The target is a beta-hydroxyacyl-ACP dehydratase from Betaproteobacteria.

Target sequence: MTRISFTFEADHPAFAGHFPGRPIVPGVQLLDRVEKIAEFECGPCELKVAKFLSPAGPGELLDLEYSVEDGLLSFEIRCGDRRIATGRFSSRTS

Starting nanobody, numbered sequentially along the chain: EVQLVESGGGLVEAGGSLRLSCVASGLTVSSYDMAWFRQVPGQEREFVSHIEGFYGVKYYADSVKGRFTISRDNAKNAMYLQMNELKPDDTAVYYCAAGKVPTPRLLRPESYDFWGQGTQVTVSS

Predicted complex (target, then binder):
Amino acid sequence: MTRISFTFEADHPAFAGHFPGRPIVPGVQLLDRVEKIAEFECGPCELKVAKFLSPAGPGELLDLEYSVEDGLLSFEIRCGDRRIATGRFSSRTS
Amino acid sequence: EVQLVESGGGLVEAGGSLRLSCVASGLTVSSYDMAWFRQVPGQEREFVSHIEGFYGVKYYADSVKGRFTISRDNAKNAMYLQMNELKPDDTAVYYCAAGKVPTPRLLRPESYDFWGQGTQVTVSS
């Protein structure tokens, strides 16, 4: 189980267009970073499931936890008690 | 030539605060991924915090989250580490580092190209 915390600041380019007056971190910004970790840990991989449970906003401290077993990376992103996203990537045999 | 110069270390009582500075020359802090690492004698360098160059996403080790804040000031070409609620276990030499560092390798000291000489932080109980 690996843990790292991260924060998107309000001036991050991803908040433009997402949405005026209600900035949220786009789900793709979260998944893109986890996917790069999965490729590093497991080699080429594919997203098996992703659930976006609540939005993450600028300045919020996000906690990523992940584990790798048998070519499967499972992850959860939380902000305190609030679950932001969960999912799994699996190693692709090609 | 790239130079990174740390300052702001010192002796502080547990529960206190310090702010470290890293002033860069030869590179633009907003164009490089930058990080703080710390080292206790006889141990490997430990990741503390990282800020992405272009997007500015900030990352923290679990041991410092909620207590430490990384930031930068592009006008001064500097990076900072605000350290609050300091503990004796935070005692170390703190180094600033810079490089073009992919996200999966941000925890790895060998992924950074440029390093400062370090500044000592000592937290007394």

All structures and binding outcomes described here are computational predictions, and none has been measured.

## Variant 1: positions 55, 58 and 104

Tyr55Asn and Lys58Val in CDR2, together with Pro104Ile in CDR3, sharply decreased predicted affinity. The starting nanobody remained the reference, the best design so far. In it, Tyr55 lay against target His12 and Pro13, while Pro104 nestled against target Lys36, Ile37 and Phe40. Lys58 formed a backbone hydrogen bond with target Thr7 and a salt bridge with target Glu9. The variant could not be placed reliably on the target, and no single edit could be blamed.

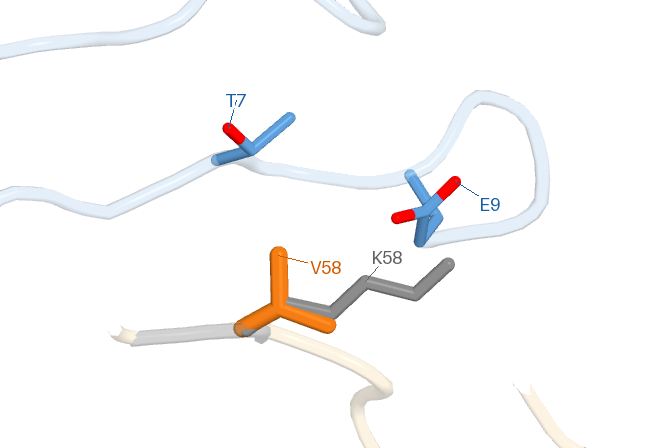
Lys58Val near target Thr7 and Glu9, with the old side chain in gray, the new one in orange and target residues in blue. In every panel, a dashed line is a polar contact in that particular model; the text follows the consensus of the predictions, so the two can differ.

## Variant 2: positions 55 and 59

The CDR2 pair Tyr55Gln and Tyr59Lys was predicted to be severely damaging. Tyr59 had rested on target Ile4 and Phe6 while hydrogen bonding to target Arg33. No dependable complex emerged, perhaps because two aromatic surfaces were lost and a positive charge was introduced near that arginine.

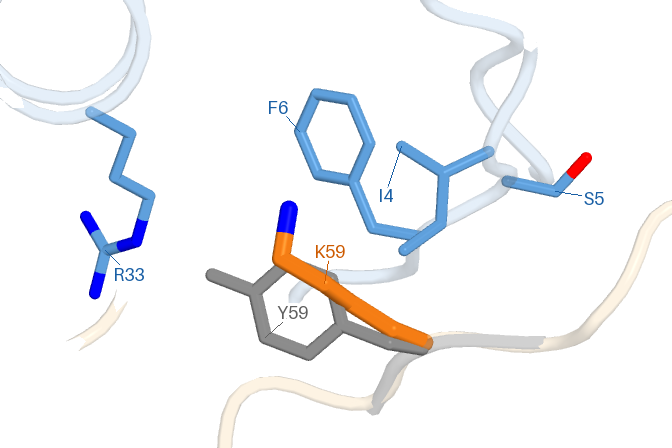
Tyr59Lys, overlaid on the earlier design's pose, with target Ile4, Ser5, Phe6 and Arg33.

## Variant 3: position 52

Glu52Leu in CDR2 was predicted to impair binding greatly. The glutamate had formed a salt bridge with target Arg33, and the variant's binding mode was uncertain. Leucine offers neither charge nor hydrogen bonds, so it probably made a poor neighbor for the arginine.

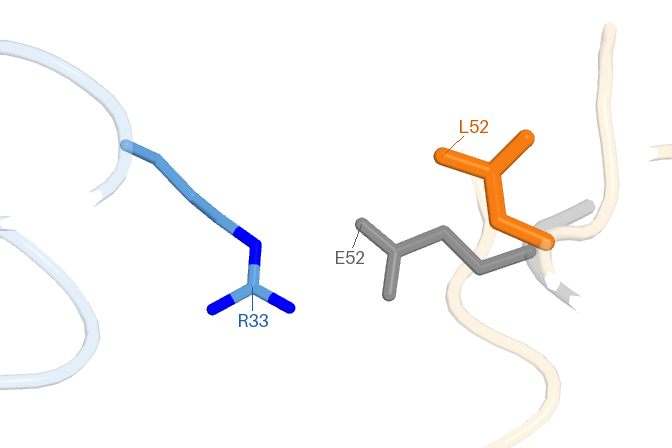
Glu52Leu, overlaid on the earlier design's pose, with target Arg33.

## Variant 4: position 103

With Thr103Trp in CDR3, the modelled interaction got stronger, and this variant became the reference. Threonine had made no consistent contact. Tryptophan reached target Ile4, Arg33, Lys36 and Ile37 and hydrogen bonded to the Arg33 backbone. Its broad indole ring probably suited the site because it can cover isoleucines and the hydrocarbon stems of basic residues while also donating a hydrogen bond.

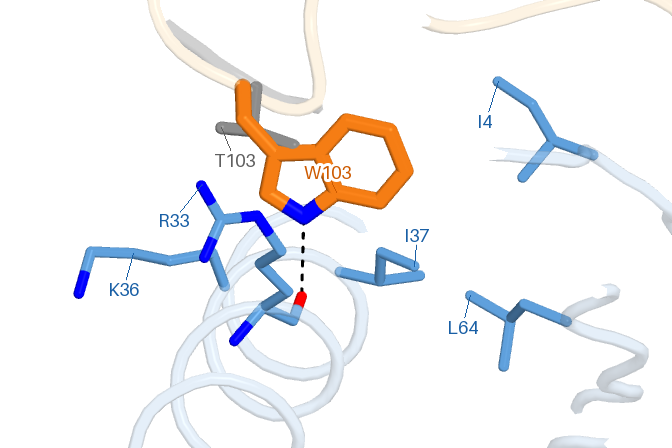
Thr103Trp among target Ile4, Arg33, Lys36, Ile37 and Leu64.

## Variant 5: position 59

Predicted affinity fell steeply with Tyr59Leu, and the complex could not be modelled with confidence. Leucine is hydrophobic, but it lacks the flat ring that lay on target Ile4 and Phe6 and the hydroxyl that could reach target Arg33. Hydrophobicity alone appeared insufficient here.

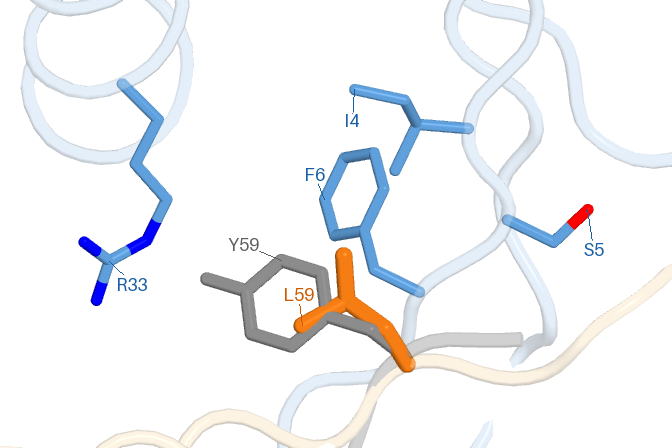
Tyr59Leu beside target Ile4, Ser5, Phe6 and Arg33.

## Variant 6: position 52

Glu52Asp weakened the modelled interaction. Aspartate kept the negative charge but only grazed target Arg33, and the salt bridge disappeared. In this setting, a side chain shorter by one methylene apparently lacked the necessary reach.

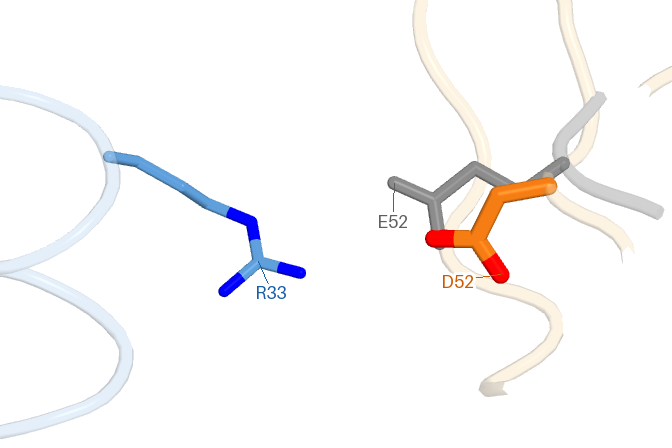
Glu52Asp beside target Arg33.

## Variant 7: positions 58 and 103

Combining Lys58Arg with Trp103Gly was predicted to be highly damaging. Arg58 preserved the backbone bond to target Thr7 and the salt bridge to target Glu9, and added another hydrogen bond to Thr7. Glycine, with no side chain, gave up the tryptophan's contacts except for a faint touch on target Lys36. Position 103 was therefore the likelier source of the loss.

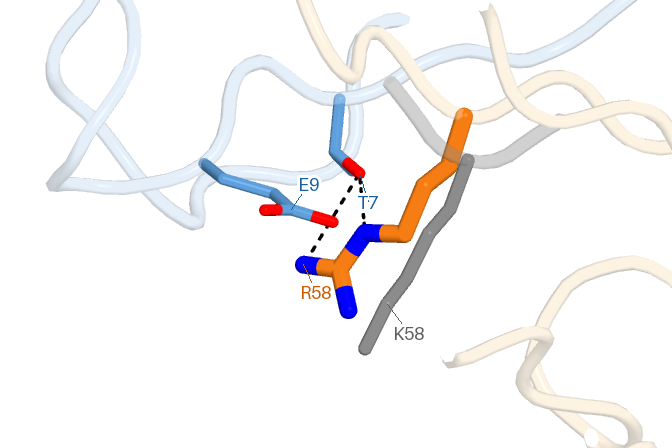
Lys58Arg beside target Thr7 and Glu9.

## Variant 8: positions 53 and 106

Gly53Pro in CDR2 and Leu106Phe in CDR3 together increased predicted affinity, and both entered the reference. Position 53 had no lasting contact before or after. Leu106 had only brushed target Ile4, and Phe106 made no persistent contact. Meanwhile, nanobody Tyr55 exchanged target His12 for Asp11. Proline may have stiffened CDR2 in a useful shape, but the contacts did not explain the gain, and neither edit was tested alone.

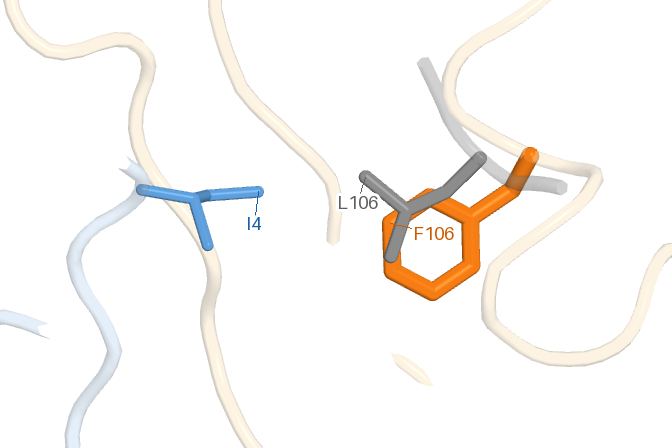
Leu106Phe near target Ile4.

## Variant 9: positions 103 and 108

The modelled interaction became much weaker with Trp103Tyr and Arg108Lys in CDR3. Tyrosine still lay on target Arg33, Lys36 and Ile37 but lost the Ile4 contact and the backbone hydrogen bond. Lys108 lost the arginine's contact with target Phe40. Nanobody Phe106 now reached target Ile4, without making up the difference. Both substitutions looked conservative, yet either the smaller ring or the missing flat guanidinium group could have cost useful packing.

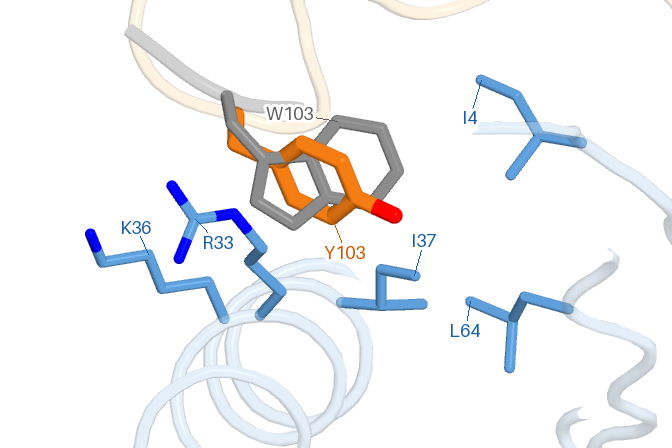
Trp103Tyr among target Ile4, Arg33, Lys36, Ile37 and Leu64.

## Variant 10: positions 59, 104 and 108

Tyr59Asn, Pro104Leu and Arg108Lys were together predicted to impair binding severely. The variant had no trustworthy pose. The edits removed the ring over target Ile4 and Phe6 and altered two residues that had met target Phe40. Given the result for Tyr59Leu, losing the tyrosine might have been enough by itself.

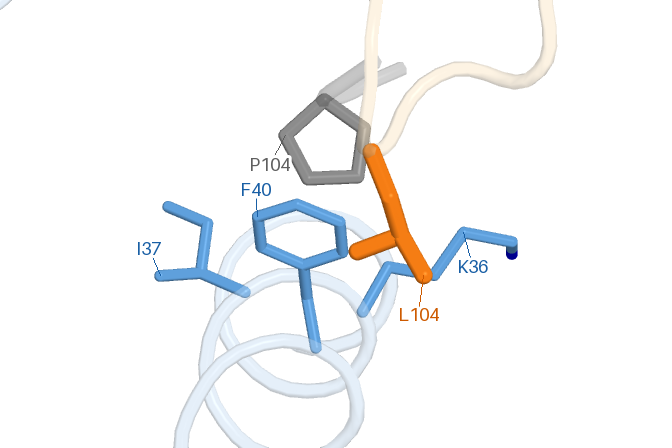
Pro104Leu, overlaid on the earlier design's pose, with target Lys36, Ile37 and Phe40.

## Variant 11: position 58

On its own, Lys58Arg was predicted to be tolerated, with essentially no change, and the reference kept lysine. Arginine reproduced the backbone bond to target Thr7, along with the packing and salt bridge at target Glu9. Either long, positive side chain seemed to serve, which supported attributing the loss in variant 7 to Trp103Gly.

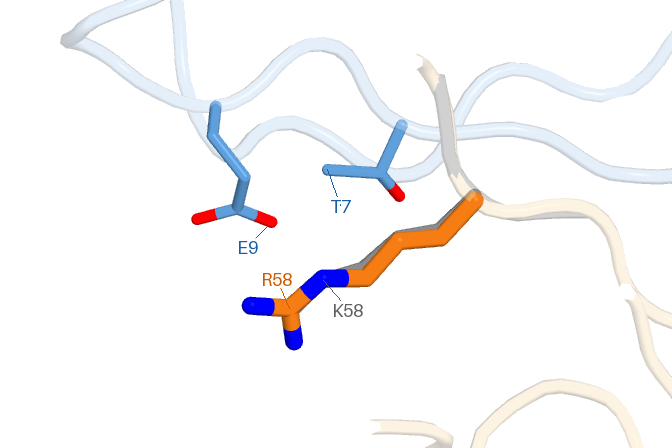
Lys58Arg with target Thr7 and Glu9.

## Variant 12: positions 59, 104 and 108

A large decrease in predicted affinity followed Tyr59Arg, Pro104Gln and Arg108Glu. No convincing binding mode was found. Arginine at 59 may have repelled target Arg33, while the other edits put an amide and an acid where the nanobody had packed against target Phe40. Their separate effects remained unknown.

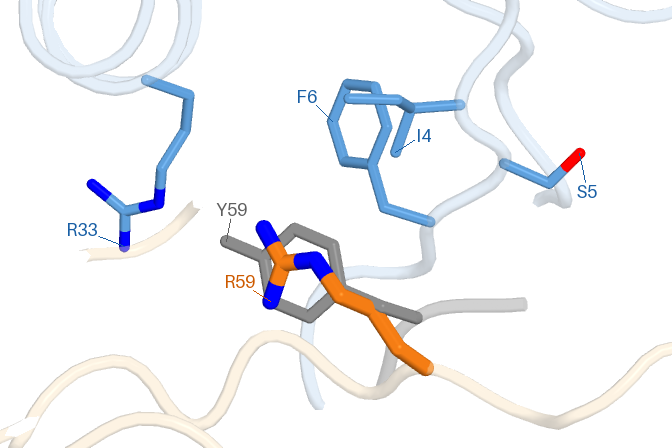
Tyr59Arg beside target Ile4, Ser5, Phe6 and Arg33.

## Variant 13: positions 58 and 59

Lys58Asn with Tyr59Asp made the modelled interaction far weaker. Asn58 kept the backbone bond to target Thr7 but traded the salt bridge with target Glu9 for a hydrogen bond. Asp59 gained a salt bridge with target Arg33 and gave up the packing on target Ile4 and Phe6, although nanobody Phe106 moved onto Ile4. The new charge pair apparently could not repay the loss of the ring and the original salt bridge.

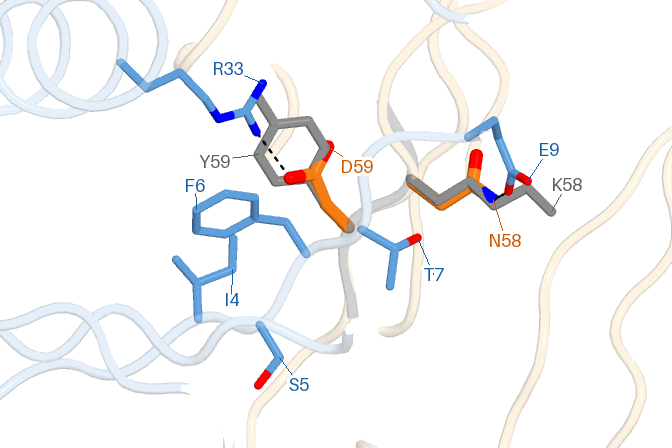
Lys58Asn and Tyr59Asp with target Ile4, Ser5, Phe6, Thr7, Glu9 and Arg33.

## Variant 14: position 107

Leu107Pro in CDR3 was predicted to be very damaging. In the reference, Leu107 lay against target Ile4. Proline lost that contact, and nanobody Phe106 took up contact with Ile4 instead. The cost probably came from lost hydrophobic packing, from proline's constraint on the loop backbone, or from both.

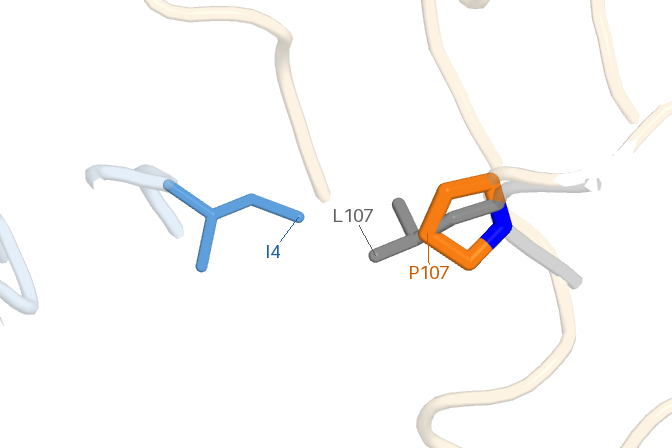
Leu107Pro near target Ile4.

## Variant 15: positions 104, 107 and 108

Predicted affinity dropped sharply with Pro104Val, Leu107Phe and Arg108Asn. The original residues had together covered target Ile4, Lys36, Ile37 and Phe40, whereas the variant's placement was unreliable. Valine and phenylalanine preserved hydrophobic character, so altered loop shape or the loss of the arginine may have mattered.

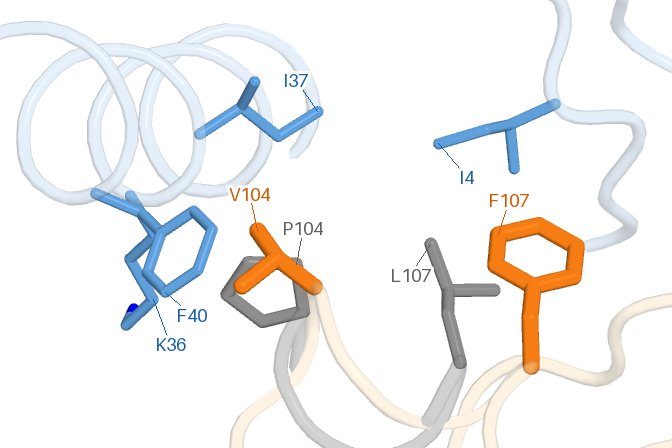
Pro104Val and Leu107Phe with target Ile4, Lys36, Ile37 and Phe40.

## Variant 16: positions 57, 58 and 108

Val57Ser, Lys58Val and Arg108Lys were predicted to impair binding substantially. In CDR2, Val57 had packed against target Phe6, Phe8 and Arg33, while serine offered only a hydrogen bond to Arg33. Val58 held on to target Thr7 but lost target Glu9. Lys108 maintained contact with target Phe40 this time, so the lost hydrophobic packing and salt bridge in CDR2 were the more plausible causes.

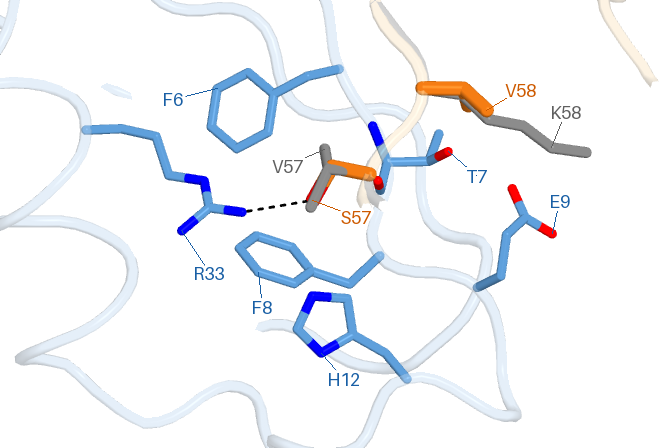
Val57Ser and Lys58Val with target Phe6, Thr7, Phe8, Glu9, His12 and Arg33.

## Variant 17: positions 51, 52 and 101

Ile51Val and Glu52Asp in CDR2, with Val101Ile in CDR3, were predicted to be advantageous, and all were carried forward. Positions 51 and 101 made no regular target contact before or after. Asp52 again lost the salt bridge and scarcely reached target Arg33, so the contacts did not account for the gain. Since Glu52Asp alone had been unfavorable in an earlier reference, its effect may depend on the surrounding loop, or the accompanying edits may have outweighed it.

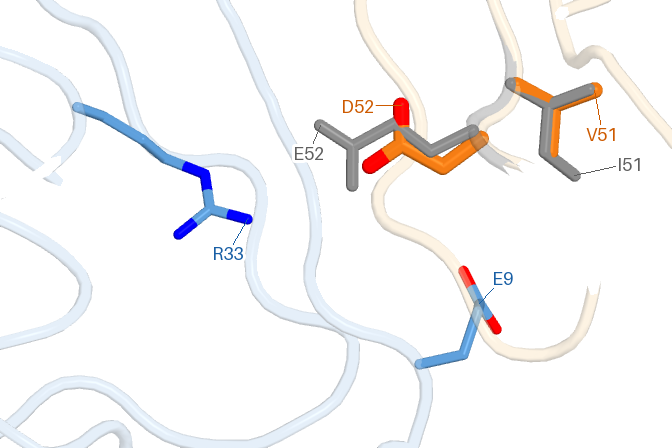
Glu52Asp and Ile51Val with target Glu9 and Arg33.

## The resulting design

Variant 17 was the best overall, with a confidently modelled interface and much higher predicted affinity than the starting nanobody. It carried Ile51Val, Glu52Asp, Gly53Pro, Val101Ile, Thr103Trp and Leu106Phe.

Final sequence: EVQLVESGGGLVEAGGSLRLSCVASGLTVSSYDMAWFRQVPGQEREFVSHVDPFYGVKYYADSVKGRFTISRDNAKNAMYLQMNELKPDDTAVYYCAAGKIPWPRFLRPESYDFWGQGTQVTVSS

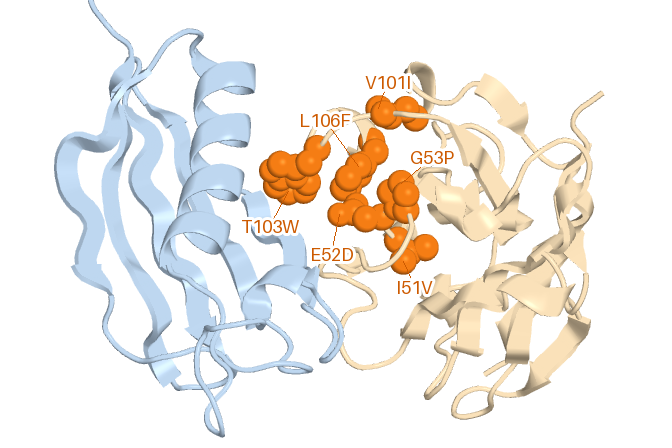
The whole final complex, with the target in pale blue, the nanobody in pale orange and side chains that differ from the start as orange spheres.

## What the target wants

The predictions favored a binder that pairs with the target's N-terminal strand and covers the neighboring helix. Along the strand, nanobody Lys58 and framework Tyr60 made backbone hydrogen bonds with target Thr7 and Ser5. A long, positive side chain at 58, lysine or arginine, complemented target Glu9. Framework Lys65 paired with target Asp63, and framework Asp62 touched target Arg3, though neither was varied.

Hydrophobic contact appeared central. The models favored tyrosine at 59, covering target Ile4 and Phe6 while hydrogen bonding to Arg33, and leucine at 107 against target Ile4. Tryptophan at 103 spanned the strand and helix and was the only edit predicted to improve binding by itself. Nanobody Val57 on target Phe6 and Phe8, Tyr55 near target Pro13, and Pro104 and Arg108 on target Phe40 also seemed worth keeping, although these were changed only in combinations.

The predictions argued against replacing Tyr59, shrinking Trp103, placing proline at 107 or leucine at 52, and trading hydrophobic packing for a new polar contact. An acidic residue at 52 was favored, but its salt bridge with target Arg33 was dispensable in the final design. Loop positions with little direct contact also merited exploration, since combined edits involving them increased predicted affinity.